# Nanobody recognition of an SCP-2 family protein

The target is an SCP-2 sterol transfer family protein from Brevibacillus.

Target sequence: MVVTIADSVRAFQQRLAAKTFLRTLTKGWERRIGLYIEDRDTGLMLSFSSDGCTLGEWPQEVQSDLLLSGRERDLVRLFSGDELSYLHARQSIRQTGALRDQLKLDALLRLTSLAGGGEAERPSPAVRDIS

Starting nanobody, numbered sequentially along the chain: EVQLVESGGGVVQPGGSLRLSCAASGSISSFRNEAWYRQAPGKQRELVALIILRNLLFSADSVKGRFTISRVNAKDTVYLQMNSLRPEDTALYYCYMSRREGGVTLEYWGQGTLVTVSS

Structure prediction before any mutation:
């Protein structure tokens, strides 16, 4: 079975929705993330709003706020939830756009990592900024 | 060899508008990336706006909502419409286009057109 970008992003959407404390990171952060799939010569748009994110076709004449360019495999891995796959893919993906937006997207991708669920003990809210 | 020639630069008051043109000496139908870059005195060259695959658009946060990149294949020309100009938009503006040929990326740059925004 071949995992598509849509499948990987849908899994990411579910992980983001399940971690409601991450809503503080997306609150007021309305951004359009262009995904340029270099080996397929096609684009998709990942749109963030207060209600989470959606993936769709890149609308005509709509400008992206952040552009991620790379191979399909690497874009799939970027949203996989596996930390090692994410780190490898990030080195192969070109990011264009404001640094603050790049850093926030990076935090969302890392904080929704499946490996994060393997750490059973949580520090107190006063020690970690979890909202 | 394709040559890119920018035009439309000049002096304009704050709040004004300019349209930059980048005319290619040959067909642009084979190009996949078109962009405008700018360089202000003492600063690094920065991407202003980009078209990928004729319709995938990006613009820098500093110009979003004010600048619009477009291409017209029939005229072999790429445009940058600049509205609500500010003094910090003063820079030398460069046209860029690229295409792939035989697995190699071929890049083309114009020589630049100066935009000065001052009262």
């Amino acid at each position: 079975m071949v995992v598509t970008i849509a499948d990987s992003v849908r899994a990411f959407q579910q992980r983001l929705a399940a971690k409601t404390f991450l809503r503080t990171l997306t609150k007021g952060w309305e951004r359009r993330i262009g995904l340029y799939i270099e080996d397929r010569d096609t684009g998709l748009m990942l749109s963030f709003s207060s209600d989470g994110c959606t993936l769709g076709e890149w609308p005509q004449e709509v400008q992206s706020d952040l552009l991620l360019s790379g191979r399909e495999r690497d874009l799939v891995r970027l949203f996989s939830g596996d930390e090692l796959s994410y780190l490898h893919a990030r080195q192969s993906i070109r990011q264009t756009g404001a640094l603050r937006d790049q850093l926030k997207l990076d935090a969302l991708l890392r904080l929704t990592s499946l490996a994060g669920g393997g750490e059973a003990e949580r520090p107190s809210p006063a020690v970690r900024d979890i909202s | 060899e394709v040559q890119l020639v920018e035009s439309g630069g000049g002096v304009v008051q704050p709040g004004g508008s300019l349209r930059l043109s980048c005319a290619a000496s040959g067909s642009i139908s084979s190009f996949r990336n078109e962009a405008w870059y700018r360089q202000a005195p003492g600063k690094q060259r920065e991407l202003v706006a980009l078209i990928i695959l004729r319709n995938l658009l990006f613009s820098a946060d500093s110009v979003k909502g004010r600048f619009t990149i477009s291409r017209v294949n029939a005229k072999d020309t790429v445009y940058l419409q600049m509205n609500s100009l500010r003094p910090e938009d003063t820079a030398l503006y460069y046209c860029y286009m690229s295409r792939r040929e035989g697995g190699v990326t071929l890049e083309y740059w114009g020589q630049g057109t100066l935009v000065t925004v001052s009262s």

Every structure and binding outcome described here comes from computation, not measurement.

1. The swaps R32K in CDR1 and F58H in CDR2 together raise predicted affinity. Lysine keeps the arginine's salt bridge to target D41. Histidine gives up the phenylalanine's contact with target G97 but stays against D65 and T96 and adds hydrogen bonds to S64. A polar ring plausibly suits this site, although neither swap is tested alone. Both enter the parent sequence, the best design so far.

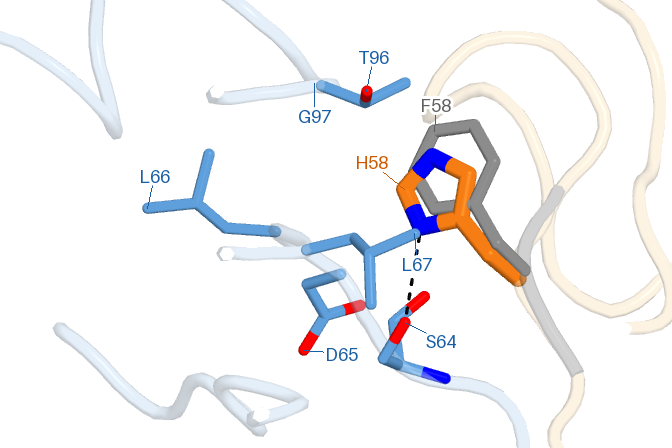
F58H is shown near target S64, D65, T96 and G97, with the old side chain gray, the new one orange and target residues blue. The close-ups each come from a single predicted structure, whose polar contacts are dashed; the text goes by what most predictions agree on, which may be fewer bonds.

2. V104R, in CDR3, leaves predicted affinity about the same. Neither side chain makes lasting contact with the target, and the parent sequence keeps valine.

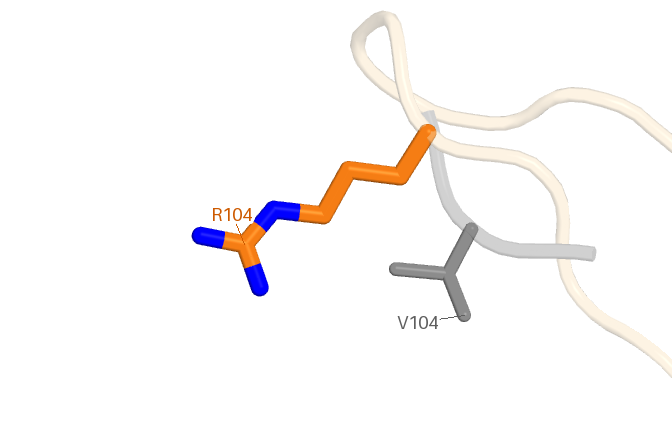
V104R is shown with no target residue near enough to draw.

3. N33E in CDR1, combined with I52L in CDR2, is favored by the calculation. The asparagine has no stable partner, whereas glutamate forms a salt bridge with target R94. Leucine keeps the isoleucine's contact with target Y36 and also reaches L67. Nearby, binder L50 meets target L67, and binder N55 gains contact with target Q60 and a backbone hydrogen bond with E61. Charge pairing and hydrophobic fit may both contribute, and both swaps are carried forward.

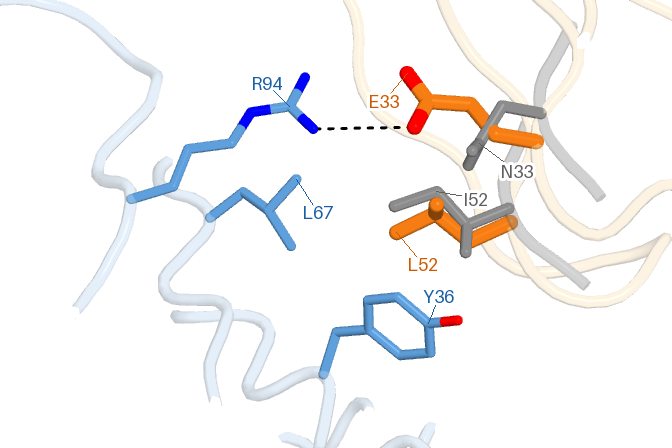
I52L and N33E are shown with target Y36, L67 and R94.

4. With L53I and L57F in CDR2, predicted affinity decreases. Isoleucine still touches target Y36 and D41 but loses T42. Phenylalanine remains against target E61 and Q63, with reduced hydrogen bonding to S64, while binder N55 loses its hold on target Q60 and E61. The altered shapes may unsettle the loop, and neither is kept.

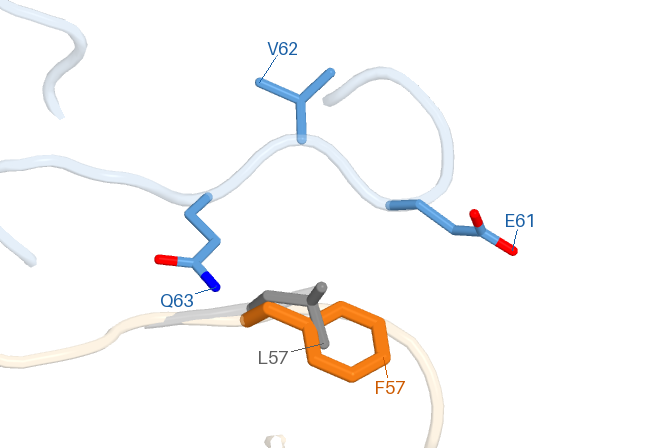
L57F is shown beside target E61, V62 and Q63.

5. Predicted affinity is higher with R54K, in CDR2. Neither arginine nor lysine engages the target steadily, so the contacts do not explain the gain. K54 joins the parent sequence.

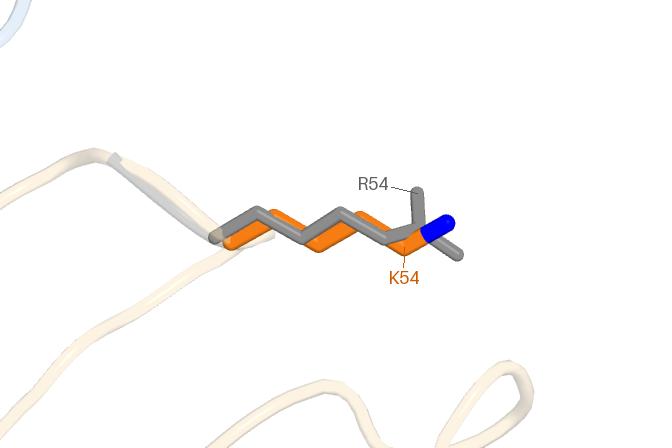
R54K is shown with no target residue within drawing range.

6. The variant carrying L57I and the CDR3 swap R100K is disfavored by the calculation. Isoleucine, branched closer to the backbone, retains target Q63 and S64 but loses E61, and binder S59 loses a backbone hydrogen bond to target Q63. Lysine lacks the arginine's contact with target E38. Either swap could be responsible, and the parent sequence stands.

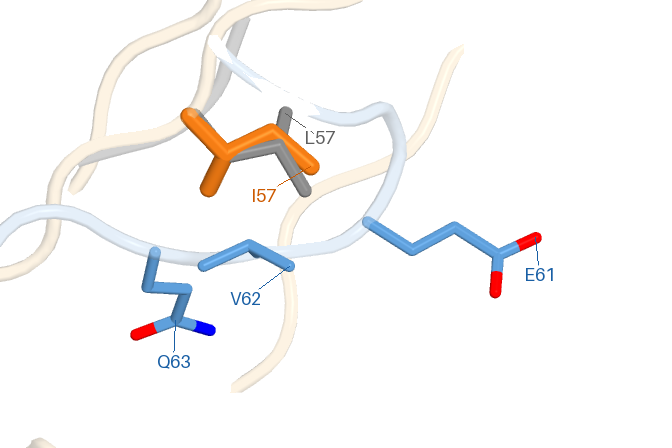
L57I is shown with target E61, V62 and Q63.

7. L56W, in CDR2, makes predicted affinity much lower. Leucine rests against target W58, while tryptophan also covers T42 and G43 and hydrogen-bonds to the W58 backbone. However, binder L53 loses target T42, and binder H58 trades target L67 for D65. The large ring may be competing with L53 for space. The swap is not adopted here.

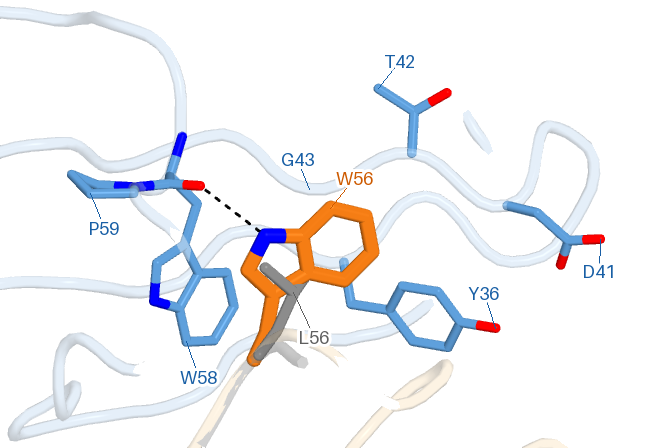
L56W is shown among target residues including T42, G43 and W58.

8. Pairing L56W with R100K is strongly disfavored by the calculation. Tryptophan makes the same contacts as in the previous variant and also reaches target Y36, while lysine only grazes target E38. Binder L53 again loses target T42, consistent with crowding. The parent sequence is unchanged.

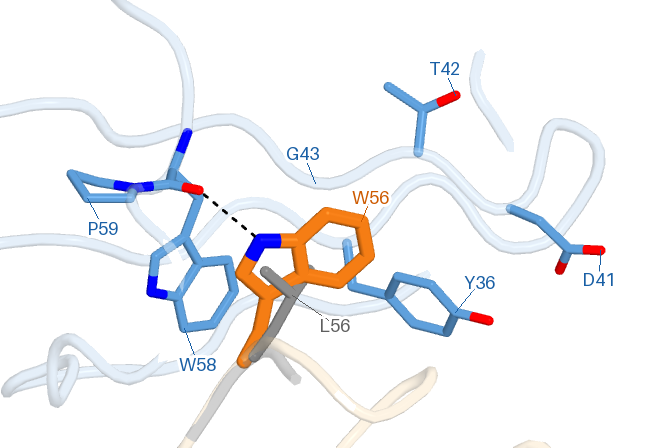
L56W is shown with target Y36, T42, G43 and W58.

9. L57T lowers predicted affinity. Threonine preserves the backbone pairing with target S64 but lacks the leucine's contacts with E61 and Q63. Backbone hydrogen bonds from binder N55 and S59 to those same residues also disappear. This isolated swap suggests that leucine helps seat the surrounding loop, and leucine stays.

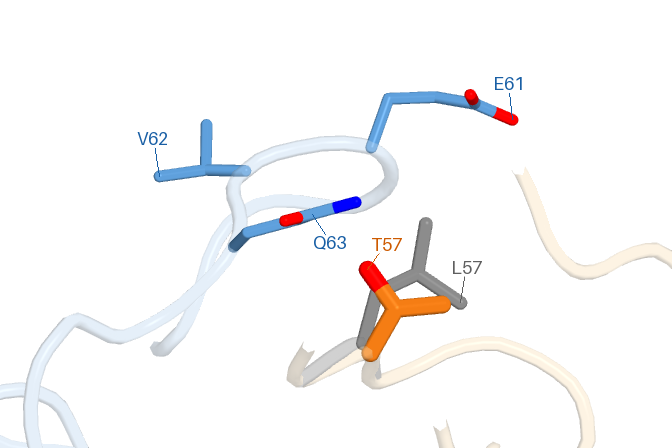
L57T is shown next to target E61, V62 and Q63.

10. When E33Q accompanies the CDR2 swap N55F, predicted affinity decreases sharply. Neutral glutamine cannot maintain the salt bridge to target R94. Phenylalanine still touches target Q60 but loses the backbone hydrogen bond with E61. Both polar losses are plausible causes, and the variant is dropped.

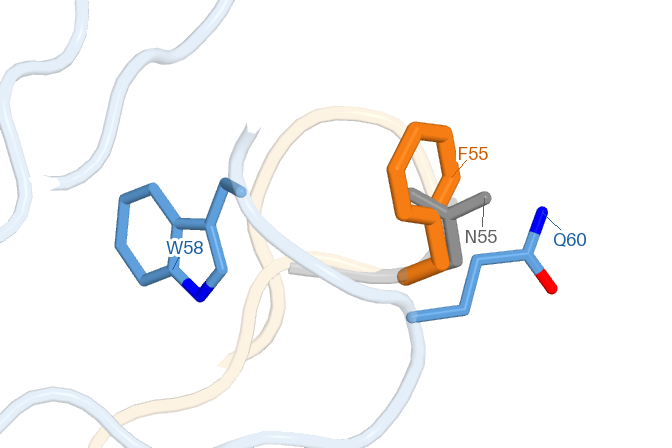
N55F is shown near target W58 and Q60.

11. The calculation strongly disfavors L56N with L57Q. The parent's leucines lie against target W58, E61 and Q63, but the variant cannot be placed reliably on the target, so its contacts are unknown. Replacing adjacent hydrophobic side chains with amides may remove surface that anchors CDR2. Neither swap is retained.

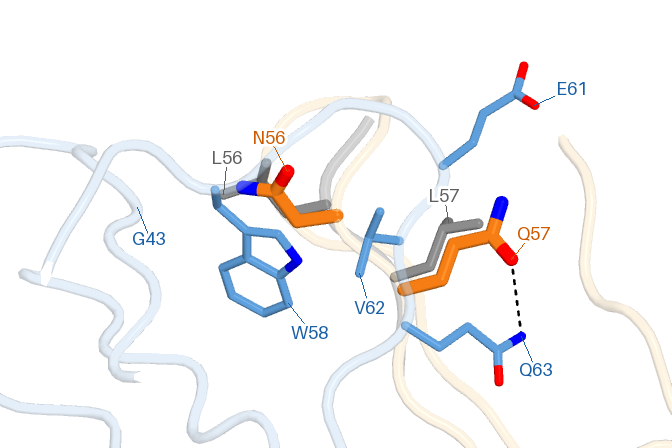
L56N and L57Q are shown with target G43, W58, E61, V62 and Q63.

12. K32R with L52F gives a far lower predicted affinity. Arginine maintains the salt bridge to target D41, and phenylalanine meets target Y36 and L67 as leucine does. The losses lie elsewhere: binder L50 leaves target L67, and binder H58 leaves target T96. The bulkier ring may displace its neighbors, though the arginine could also contribute. The parent sequence stands.

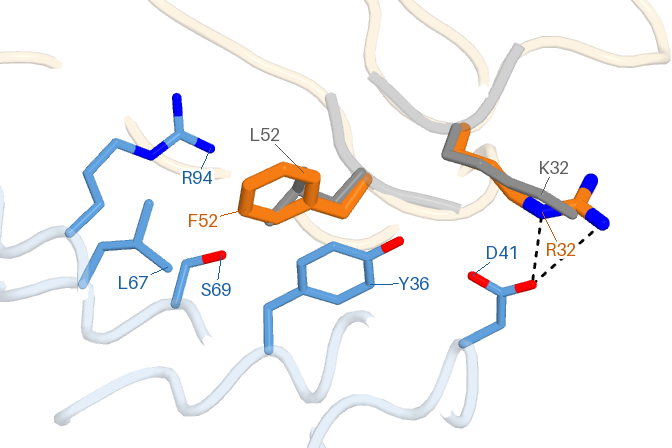
L52F and K32R are shown with target Y36, D41, L67, S69 and R94.

13. Restoring the starting residues through K32R and E33N greatly decreases predicted affinity. The salt bridge to target D41 survives, but asparagine merely brushes target Y36 and forms no bridge to R94. Binder L50 also loses target L67. The missing charge is a likely cause, although it is not isolated, and both reversions are discarded.

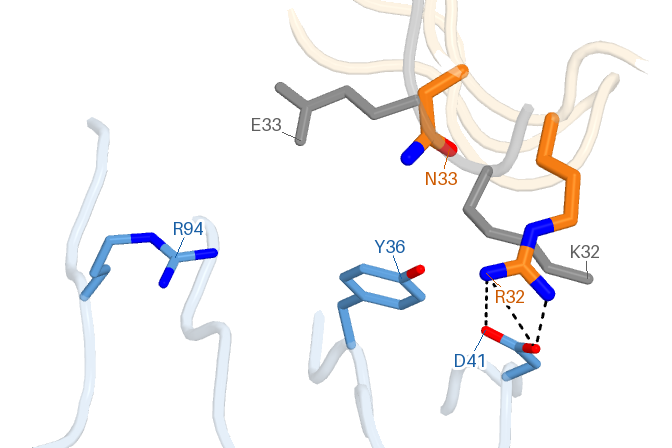
K32R and E33N are shown with target Y36, D41 and R94.

14. For L56F with S59Q, both in CDR2, predicted affinity is much lower. Phenylalanine spreads from target W58 onto T42 and G43. Glutamine still hydrogen-bonds to target Q63 but lacks the serine's backbone bond to it, and framework D61 of the binder gains a salt bridge with target R100. The added contacts bring no net benefit, perhaps because of the lost bond or a ring too large beside binder L53. Neither swap is kept.

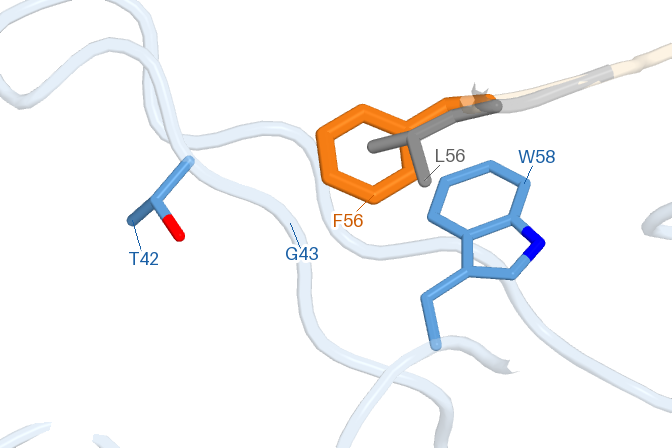
L56F is shown with target T42, G43 and W58.

15. E33Q together with L53D is heavily disfavored by the calculation. The bridge to target R94 disappears again, as does the contact of binder L50 with target L67. Aspartate keeps target Y36 but loses D41 and T42, and its negative charge is probably unwelcome near D41. The parent sequence remains as it is.

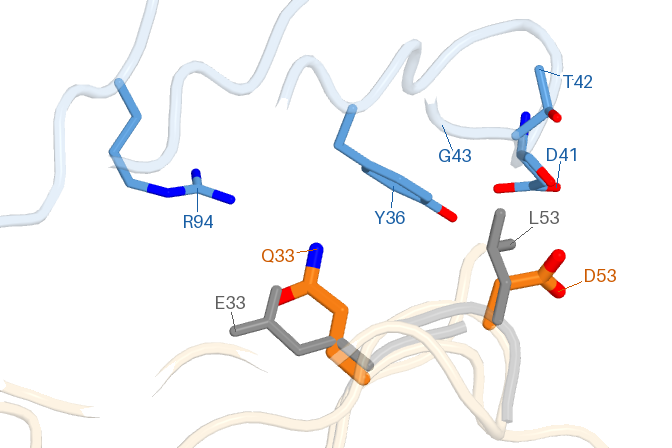
L53D and E33Q are shown with target Y36, D41, T42, G43 and R94.

16. With L53P and L56W combined, predicted affinity increases. Compact proline touches only target Y36, giving up D41 and T42. Tryptophan now spans target Y36, D41, T42, G43 and W58 and hydrogen-bonds to the W58 backbone. Binder L52 gains target W58, and binder N55 and L57 add hydrogen bonds to target E61 and V62, respectively, although some contacts with target Q60, L66 and L67 are lost. Since L56W alone is strongly disfavored, its effect depends on position 53. Proline probably makes room for the ring or shapes the loop to accept it. Both swaps enter the parent sequence.

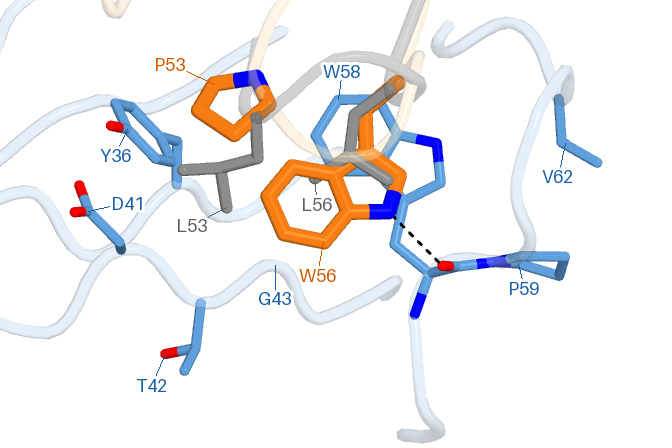
L56W and L53P are shown with target Y36, D41, T42, G43, W58 and V62.

17. The CDR2 swaps P53A and N55A cause a large decrease in predicted affinity. Binder A53 retains target Y36, but A55 only skims target Q60 and E61, without the asparagine's hydrogen bonds. Binder L52 loses target W58, and binder L57 loses its bond to target V62 and some bonding to S64. Lost rigidity, lost polar contacts or both may be responsible, and the variant is set aside.

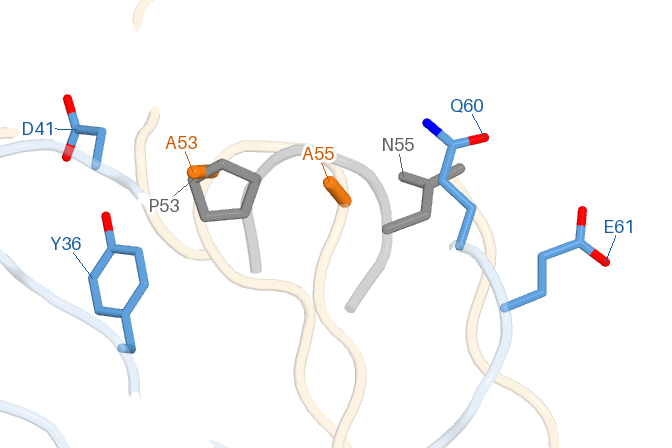
N55A and P53A are shown with target Y36, D41, Q60 and E61.

The best design overall is variant 16, whose predicted affinity is far higher than that of the starting nanobody and whose interface is modelled with confidence. It carries R32K, N33E, I52L, L53P, R54K, L56W and F58H.

Final sequence: EVQLVESGGGVVQPGGSLRLSCAASGSISSFKEEAWYRQAPGKQRELVALILPKNWLHSADSVKGRFTISRVNAKDTVYLQMNSLRPEDTALYYCYMSRREGGVTLEYWGQGTLVTVSS

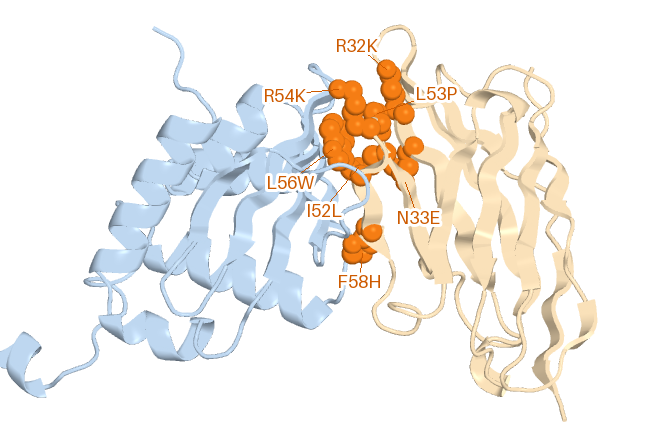
The final complex is shown with the target pale blue, the binder pale orange and the side chains that differ from the start as orange spheres.

The predictions favor a binder whose CDR2 carries most of the interface, pairing its backbone with target E61, V62 and S64. Binder L50 and L52 supply aliphatic contact with target L67, and L52 also meets Y36 and W58. At binder position 57, leucine is preferred to threonine, and variants with isoleucine, phenylalanine or glutamine also fare worse. Binder N55, H58 and S59 provide polar side chains for target E61, S64 and Q63, respectively. Tryptophan at position 56 covers the surface between target Y36 and W58, but is favored only alongside proline at 53.

Around this loop, the favored designs match charges: binder K32 with target D41, binder E33 with target R94, and framework D61 and K64 with target R100 and D65. Binder K54 is favored for no evident structural reason, and CDR3 makes little contact. The calculations argue against neutralizing position 33, placing an acid at 53, making both 56 and 57 polar, or introducing aromatic bulk into CDR2 without room for it, though most of these cautions rest on paired swaps.